The target is a uracil phosphoribosyltransferase from Basidiomycota: MSTSKIHQVSHPLLKTQIANLRLASTNSKEFRSLVANISTILAVEATREWDCKLVEGQGPLAEFEGEALKERIGLVPILRAGLGMVDATLSLLPEDTSVLHIGLFREKVSLQPVEYYSKLPSETTVDRVVILDPLVATGGTSIACVGMIKDWGIPVEKIQLICILGSQPGLEAVSKAYPGLDIWVGAVDPQLSDKGLILPGLGDTGDRLFNTL

The starting design is a 73-residue minibinder: HRDGDGDGDSEALRELKREFDELLERMDDGDFDAEDRKDNRRAYREFLRRMNNLSPDELAAFFDHIDYAFLRR

Computed backbone of the complex, before any changes:
Amino acid sequence: MSTSKIHQVSHPLLKTQIANLRLASTNSKEFRSLVANISTILAVEATREWDCKLVEGQGPLAEFEGEALKERIGLVPILRAGLGMVDATLSLLPEDTSVLHIGLFREKVSLQPVEYYSKLPSETTVDRVVILDPLVATGGTSIACVGMIKDWGIPVEKIQLICILGSQPGLEAVSKAYPGLDIWVGAVDPQLSDKGLILPGLGDTGDRLFNTL
Amino acid sequence: HRDGDGDGDSEALRELKREFDELLERMDDGDFDAEDRKDNRRAYREFLRRMNNLSPDELAAFFDHIDYAFLRR
Repeated sequence: MSTSKIHQVSHPLLKTQIANLRLASTNSKEFRSLVANISTILAVEATREWDCKLVEGQGPLAEFEGEALKERIGLVPILRAGLGMVDATLSLLPEDTSVLHIGLFREKVSLQPVEYYSKLPSETTVDRVVILDPLVATGGTSIACVGMIKDWGIPVEKIQLICILGSQPGLEAVSKAYPGLDIWVGAVDPQLSDKGLILPGLGDTGDRLFNTL
Repeated sequence: HRDGDGDGDSEALRELKREFDELLERMDDGDFDAEDRKDNRRAYREFLRRMNNLSPDELAAFFDHIDYAFLRR
């Protein structure tokens, strides 16, 4: 559990929706719906080991004892495409879940440098962070994001990355940089192009989500 | 009267920019109790719903605004 792992989720519904996500003919409305569904499946799997605490409540017929999530959760969407994963993931999580932002730039044709800055509060406000990044190509953006969250004060073992599609080399780069990081991915493609694009991939997720050039 | 504050922007785009700036300011403050977090979560989901109703041109302008908002201190 202390060693970083790349968990590829294997589920027929997930495989079907990722295949549809890849189709060039899938329009932005359909793409958004697929991203939401895929995010739900991935979030359920990525959170299956989270700690619970005992709670009590009043049902319509009787008082009850149950369990609820113990930790305060923060979501960090990698902008802009990570925004497409937020609502579905939030809908599964406690009402007091935070959405946190880190200003990261990914240069189109350059693997490096990635420029970034933080709008995080000076003290940590959550116990666990889930990074939402639909595509992990070279891994550089994910590595920078994890580094900033770790520097903020969240131990790597409390950071998880959820992505829809990753390249094999990109996912390995992230895992090597942060051995304690849990990585949850829907599909893994074997290679990157010369320009750092995932192949066969699914195109630019931000453009496909938002129908932009 | 042409500046970056929404001259030429639709009302929907101006409102979304304002909502996002407010979300960032809340996050920057850092002192959240449980009720504030619930309010912030609700506001974030409304922001997402409004963002998803923008046209592609409006979304491009909004994402340019996001970059600017992160550079401001």

The binder's three helices cover a site that includes hydrophobic target residues (Leu79, Leu83, Val86, Leu90, Phe210), acidic ones (Asp87, Glu95), and the stretch from Val99 to Phe105. All structures and outcomes here are a structural model's predictions, plausible but untested by experiment. Each variant carries substitutions in the parent, the best binder design so far.

Is Asn52Tyr/Asn53Glu a good idea for binding, where Asn52 touches target Arg32 and Asn53 has no steady partner? It is: predicted affinity rises, and this variant becomes the parent. Tyr52 keeps a backbone hydrogen bond to Arg32 and also reaches target Phe210, while Glu53 stays unengaged. Aromatic packing may explain the gain, though neither substitution is tested alone.

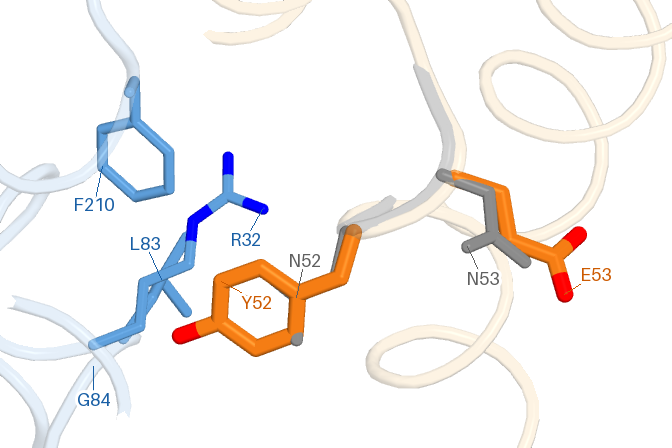
Asn52Tyr/Asn53Glu, with old side chains gray, new ones orange, and target Arg32, Leu83 and Phe210 blue. The close-ups each come from a single predicted structure, whose polar contacts are dashed; the description keeps to bonds found in a majority of the models.

Leu23 makes no lasting target contact, so does Leu23Tyr outperform the parent? It does in the prediction, and is carried forward. Tyr23 hydrogen-bonds to the backbone of target Val99 and lies against Val99 and His101. Its longer, hydroxyl-tipped side chain probably spans a gap that leucine cannot.

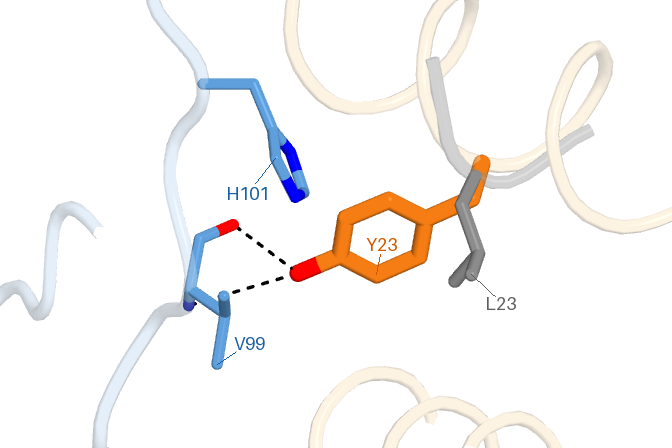
Leu23Tyr beside target Val99 and His101.

Does Met27His sacrifice binding strength, given that Met27 only grazes the target around Leu100 and Pro121? Yes, predicted strength falls sharply. His27 settles against those residues, but binder Tyr23 stops packing against target Val99, suggesting that the rigid, polar ring disturbs its neighbor.

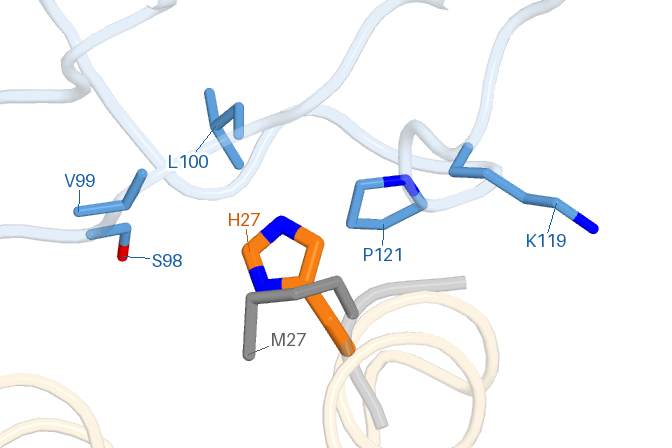
Met27His near target Val99, Leu100 and Pro121.

What is the verdict on Phe63Leu/Leu71Arg, where Phe63 meets target Arg80, Leu83 and Phe210, and Leu71 meets target Phe105? Unfavorable: modelled binding is weaker. Leu63 loses Leu83, Arg71 shifts to target Tyr117, and binder Tyr23 loses target Val99. The lost packing may outweigh new salt bridges elsewhere.

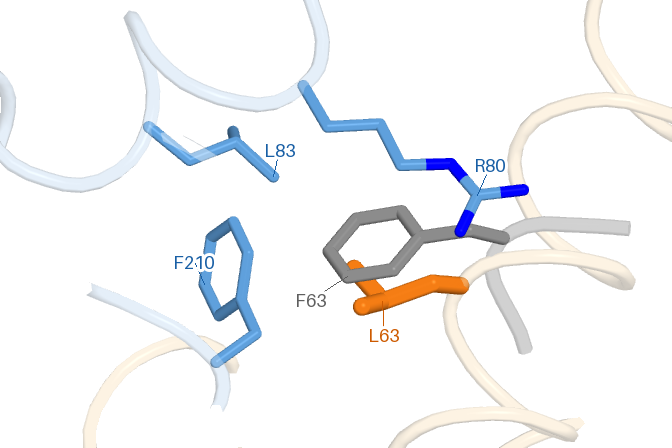
Phe63Leu with target Arg80, Leu83 and Phe210.

Gly30 skims target Pro121 and Thr125, and Pro56 rests on target Asn211. Is Gly30Ser/Pro56Trp a good idea or a bad one? Bad: expected binding drops steeply. Trp56 adds target Phe210, but Ser30 holds no contact and binder Arg37 loses its hydrogen bond to Thr125. Replacing glycine and proline may upset the backbone's preferred shape.

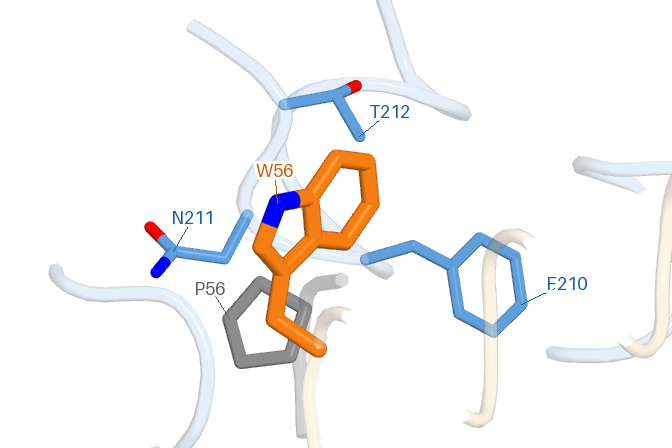
Pro56Trp beside target Phe210, Asn211 and Thr212.

Does Tyr23Thr/Leu48Tyr/Arg72Glu beat the parent, whose Tyr23 holds target Val99 and His101, Leu48 covers target Val86 and Asp87, and Arg72 brushes target Lys119? No, it is predicted to do far worse, and cannot be placed reliably on the target. Shortening residue 23 or crowding position 48 could be responsible.

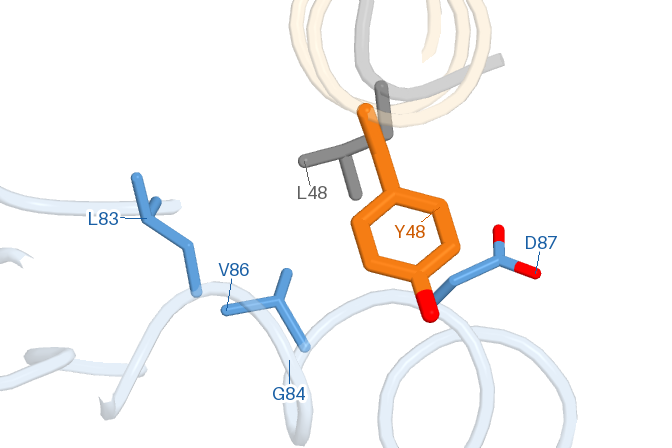
Leu48Tyr with target Leu83, Val86 and Asp87.

Does Phe63His cost binding strength by changing the ring that meets target Arg80, Leu83 and Phe210? Yes, computed binding weakens. Like leucine, histidine keeps Arg80 and Phe210 but loses Leu83, so spanning this patch seems to take a large nonpolar ring.

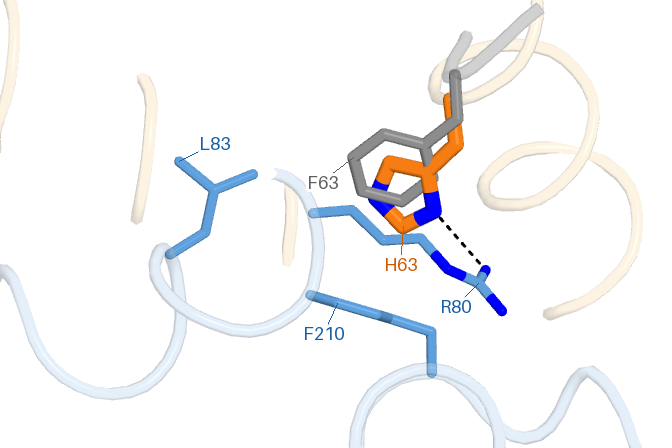
Phe63His among target Arg80, Leu83 and Phe210.

What is the verdict on Leu71Arg alone, replacing a leucine that leans on target Phe105? Indifferent: predicted binding hardly changes, and the parent stays. Arg71 lies against target Tyr117 instead, apparently an even trade. This points to Phe63Leu as the likelier cause of the earlier pair's loss.

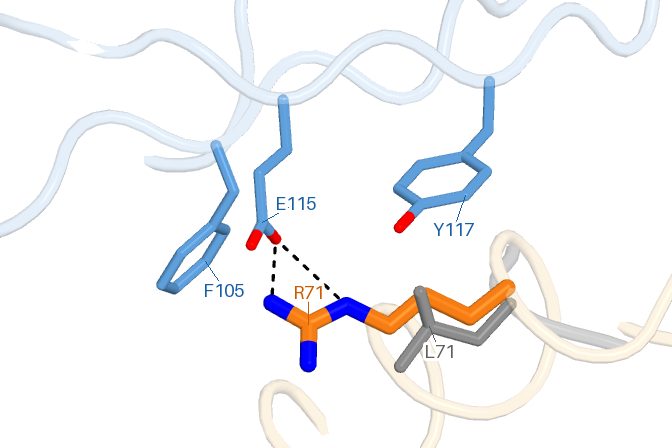
Leu71Arg near target Phe105, Glu115 and Tyr117.

Leu24 contacts target His101, while Asp67 just reaches target Phe105. Is Leu24Phe/Asp67Asn a good move? No, modelled binding falls a long way. Phe24 meets target Lys119 in place of His101, and Asn67 has no stable partner. Either the added bulk or the lost charge might be to blame.

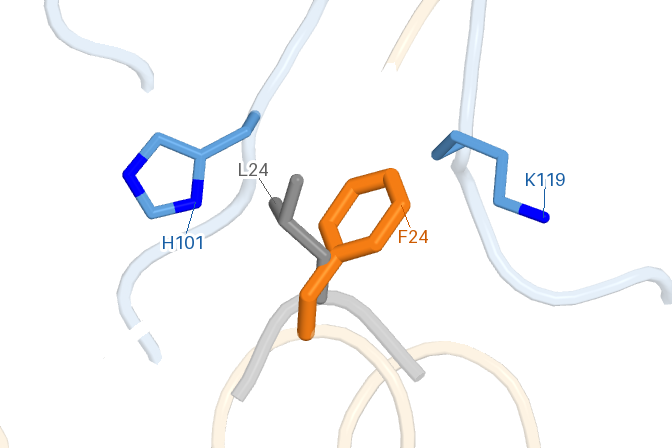
Leu24Phe beside target His101 and Lys119.

Arg45 forms a salt bridge with target Asp87 and touches target Leu90 and Ser91. Does Arg45Lys outperform the parent? No, predicted performance is on par, and it is not adopted. Lys45 retains the bridge and the Leu90 contact and hydrogen-bonds to Ser91, suggesting that either long cation serves.

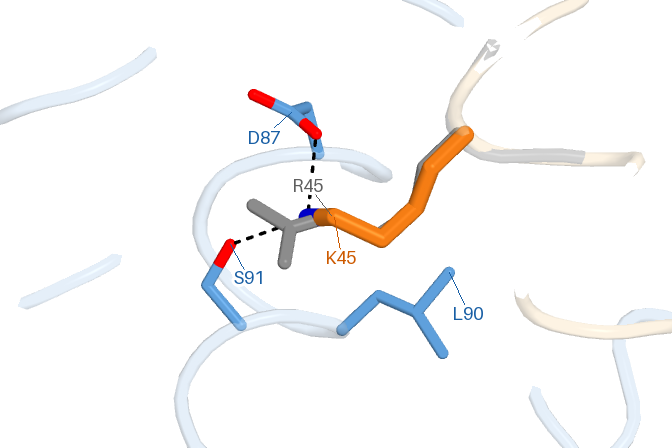
Arg45Lys with target Asp87, Leu90 and Ser91.

Does Tyr23Leu/Phe32His/Phe70Tyr sacrifice strength? In the parent, Tyr23 engages target Val99 and His101, Phe32 meets target Thr125, and Phe70 nestles among target Leu79, His101, Ile102, Gly103, Phe105 and Lys119. Yes, the predicted loss is large. Leu23 and His32 disengage, and Tyr70 keeps only Lys119. Undoing Leu23Tyr probably hurts, and the hydroxyl at position 70 may be hard to bury.

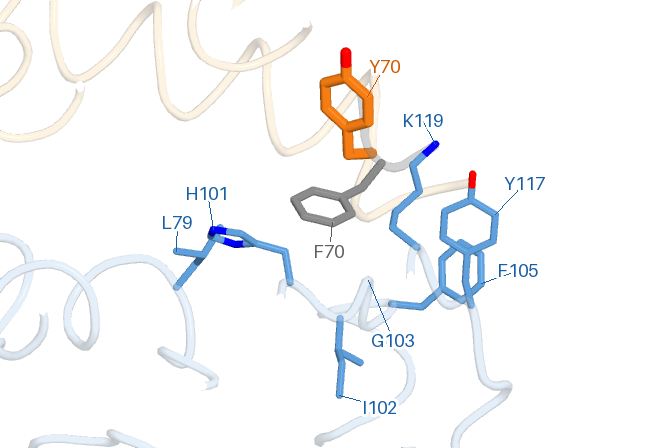
Phe70Tyr among target Leu79, His101, Phe105 and Lys119.

How does Phe20Gln/Met51Trp fare, where Phe20 sits on target His101 and Met51 on target Leu83 and Phe210? Very unfavorably: computed binding is much weaker. No dependable arrangement of the complex emerges, so contacts cannot explain why. Tryptophan may be too bulky for methionine's space, or glutamine may weaken hydrophobic packing.

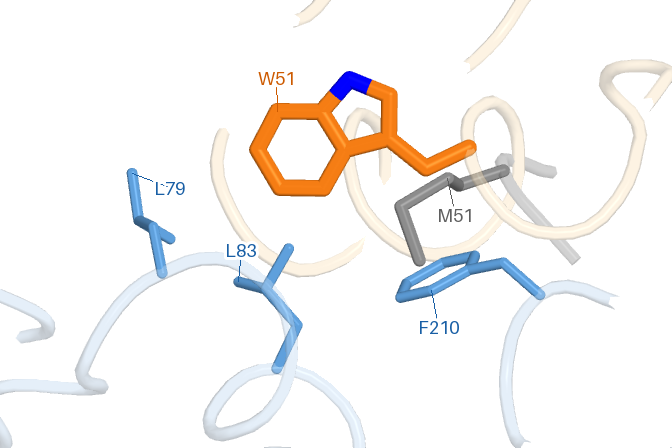
Met51Trp near target Leu79, Leu83 and Phe210.

Is Leu24Phe/Ala69Phe good or bad for binding, with Leu24 against target His101 and Ala69 scarcely reaching target Lys119? Bad: predicted affinity plunges. Both new rings meet Lys119 and Phe24 keeps His101, but binder Phe20 loses His101. Both Phe24 variants fare poorly, hinting at crowding, although neither isolates that substitution.

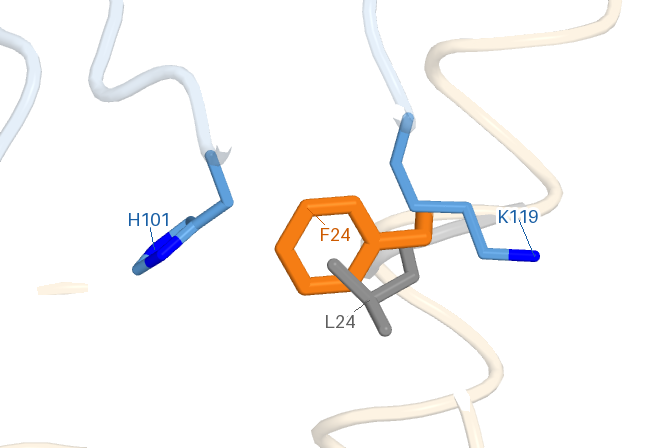
Leu24Phe with target His101 and Lys119.

Does Phe20Tyr/Phe70Gln improve on the parent, where Phe20 touches target His101 and Phe70 fills the target patch around Leu79, Ile102 and Phe105? No, it underperforms in the model. Tyr20 hydrogen-bonds to His101, and Gln70 to target Gly103 and Tyr117, but most of Phe70's packing disappears. The polar bonds apparently do not repay that loss.

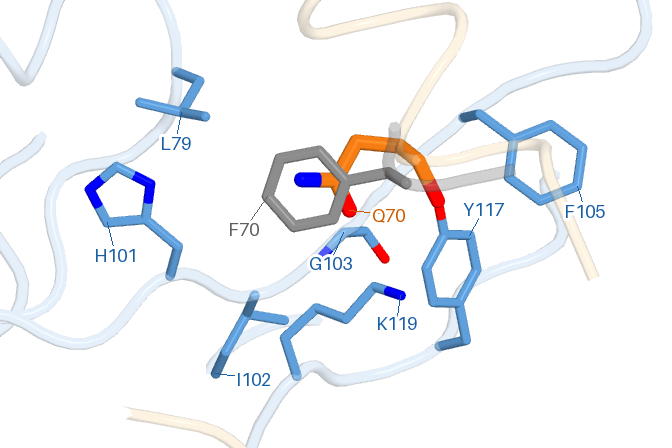
Phe70Gln among target Leu79, Gly103, Phe105 and Tyr117.

Does Asp28Leu/Gly30Asp/Ala60Pro give up binding strength? The old residues make only glancing target contacts: Asp28 with Lys119 through Ser122, Gly30 with Pro121 and Thr125, and Ala60 with Thr212. Yes, expected binding weakens. Leu28 and Pro60 firm up contacts, but Asp30 has none, and binder Phe63 loses target Leu83. As with Ser30, binder Arg37 loses its hydrogen bond to Thr125. The loop may need glycine, and proline may distort the third helix.

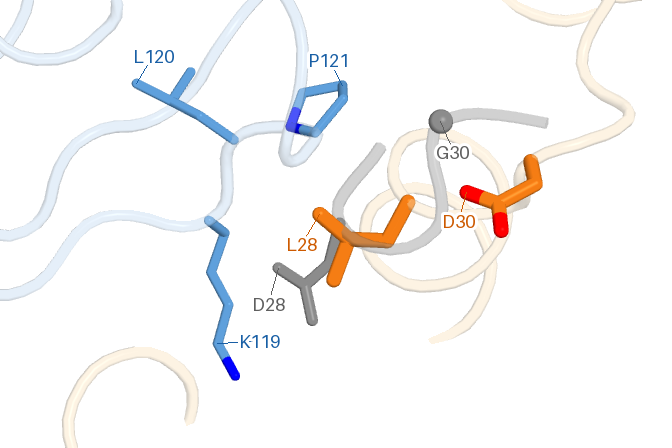
Asp28Leu/Gly30Asp near target Lys119, Leu120 and Pro121.

What is the verdict on Lys38Glu/Arg41Leu/Leu48Phe? Lys38 pairs with target Glu95, Arg41 hydrogen-bonds to the target backbone at Leu90, Leu93 and Pro94, and Leu48 covers target Val86 and Asp87. Predicted binding is far weaker, with no trustworthy placement of the binder. Glutamate plausibly repels Glu95, leucine's side chain cannot donate hydrogen bonds, and phenylalanine may not fit.

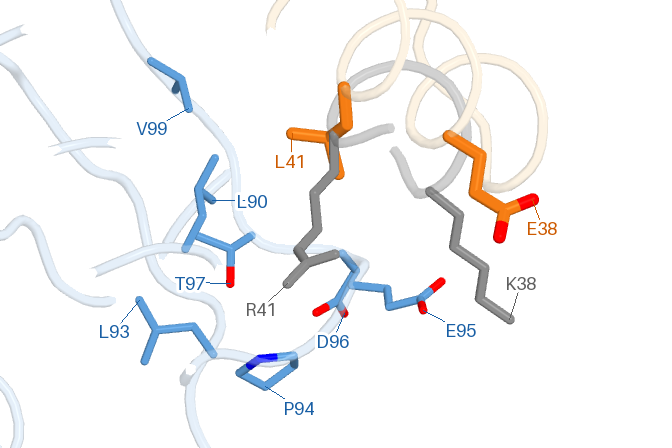
Lys38Glu/Arg41Leu beside target Leu90, Leu93, Pro94 and Glu95.

Is Ala60Gln/Ile66Leu/Asp67Glu a good idea, when the old residues only brush target Thr212, Leu79 and Phe105, respectively? Yes, predicted affinity rises, making this the new parent. Gln60 remains marginal and Leu66 has no steady contact, but Glu67 rests against Phe105. Nearby, binder Phe70 gains a backbone hydrogen bond with target Tyr117, and the binder's tail engages Tyr117 and target Lys119. This end of the binder may seat better, though no single substitution can be credited.

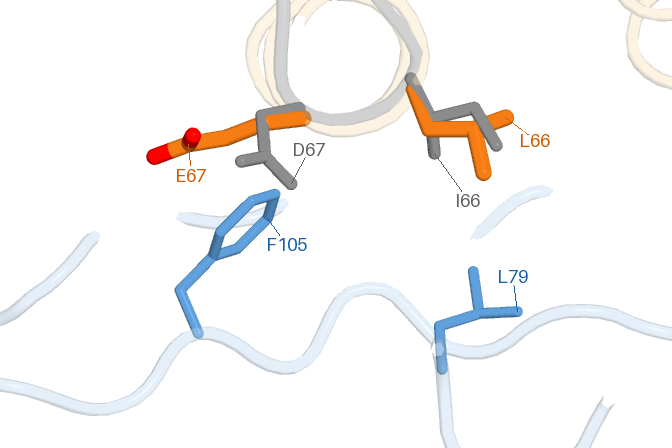
Ile66Leu/Asp67Glu near target Leu79 and Phe105.

Tyr44 lies against target Val86, Val99 and His101 and hydrogen-bonds to that histidine. Does Tyr44Arg sacrifice strength? Yes, severely in the prediction, which leaves the binder's position uncertain. The likely cause is a charge placed where an aromatic ring covered largely nonpolar surface.

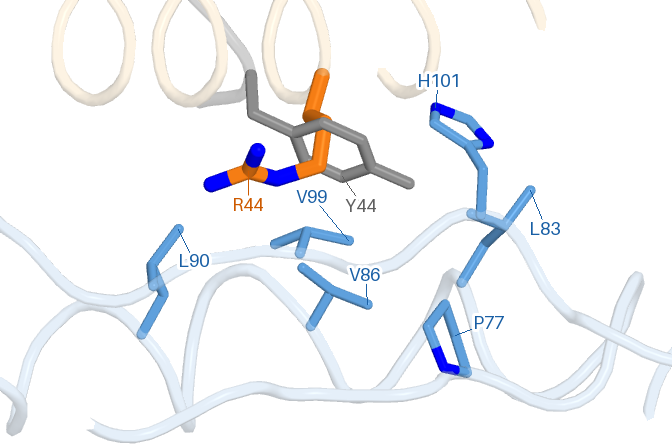
Tyr44Arg among target Val86, Leu90, Val99 and His101.

The best design carries Leu23Tyr/Asn52Tyr/Asn53Glu/Ala60Gln/Ile66Leu/Asp67Glu and is predicted to bind far better than the start: HRDGDGDGDSEALRELKREFDEYLERMDDGDFDAEDRKDNRRAYREFLRRMYELSPDELQAFFDHLEYAFLRR

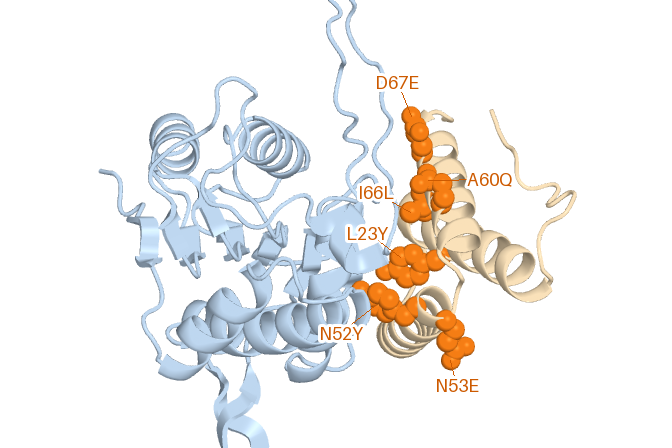
The final complex, with the target pale blue, the binder pale orange, and side chains that differ from the start as orange spheres.

The predictions favor a binder with well-fitted aromatic side chains. Single substitutions give the clearest support to tyrosines at 23 and 44, which combine packing and hydrogen bonding around target Val99 and His101, and to phenylalanine at 63, against target Arg80, Leu83 and Phe210. Combined substitutions suggest, less firmly, phenylalanine at 70, tyrosine at 52 and glutamate at 67.

They also favor positive residues along the second helix: Lys38 facing target Glu95, Arg41 reaching the target backbone, and arginine or lysine at 45 facing target Asp87. Binder position 71 accepts leucine or arginine. The substitutions to avoid are histidine at 27 or 63 and arginine at 44, and probably bulky rings at 24, 48 and 51 or the loss of Gly30. Extra contacts appear to help most when the central packing stays intact.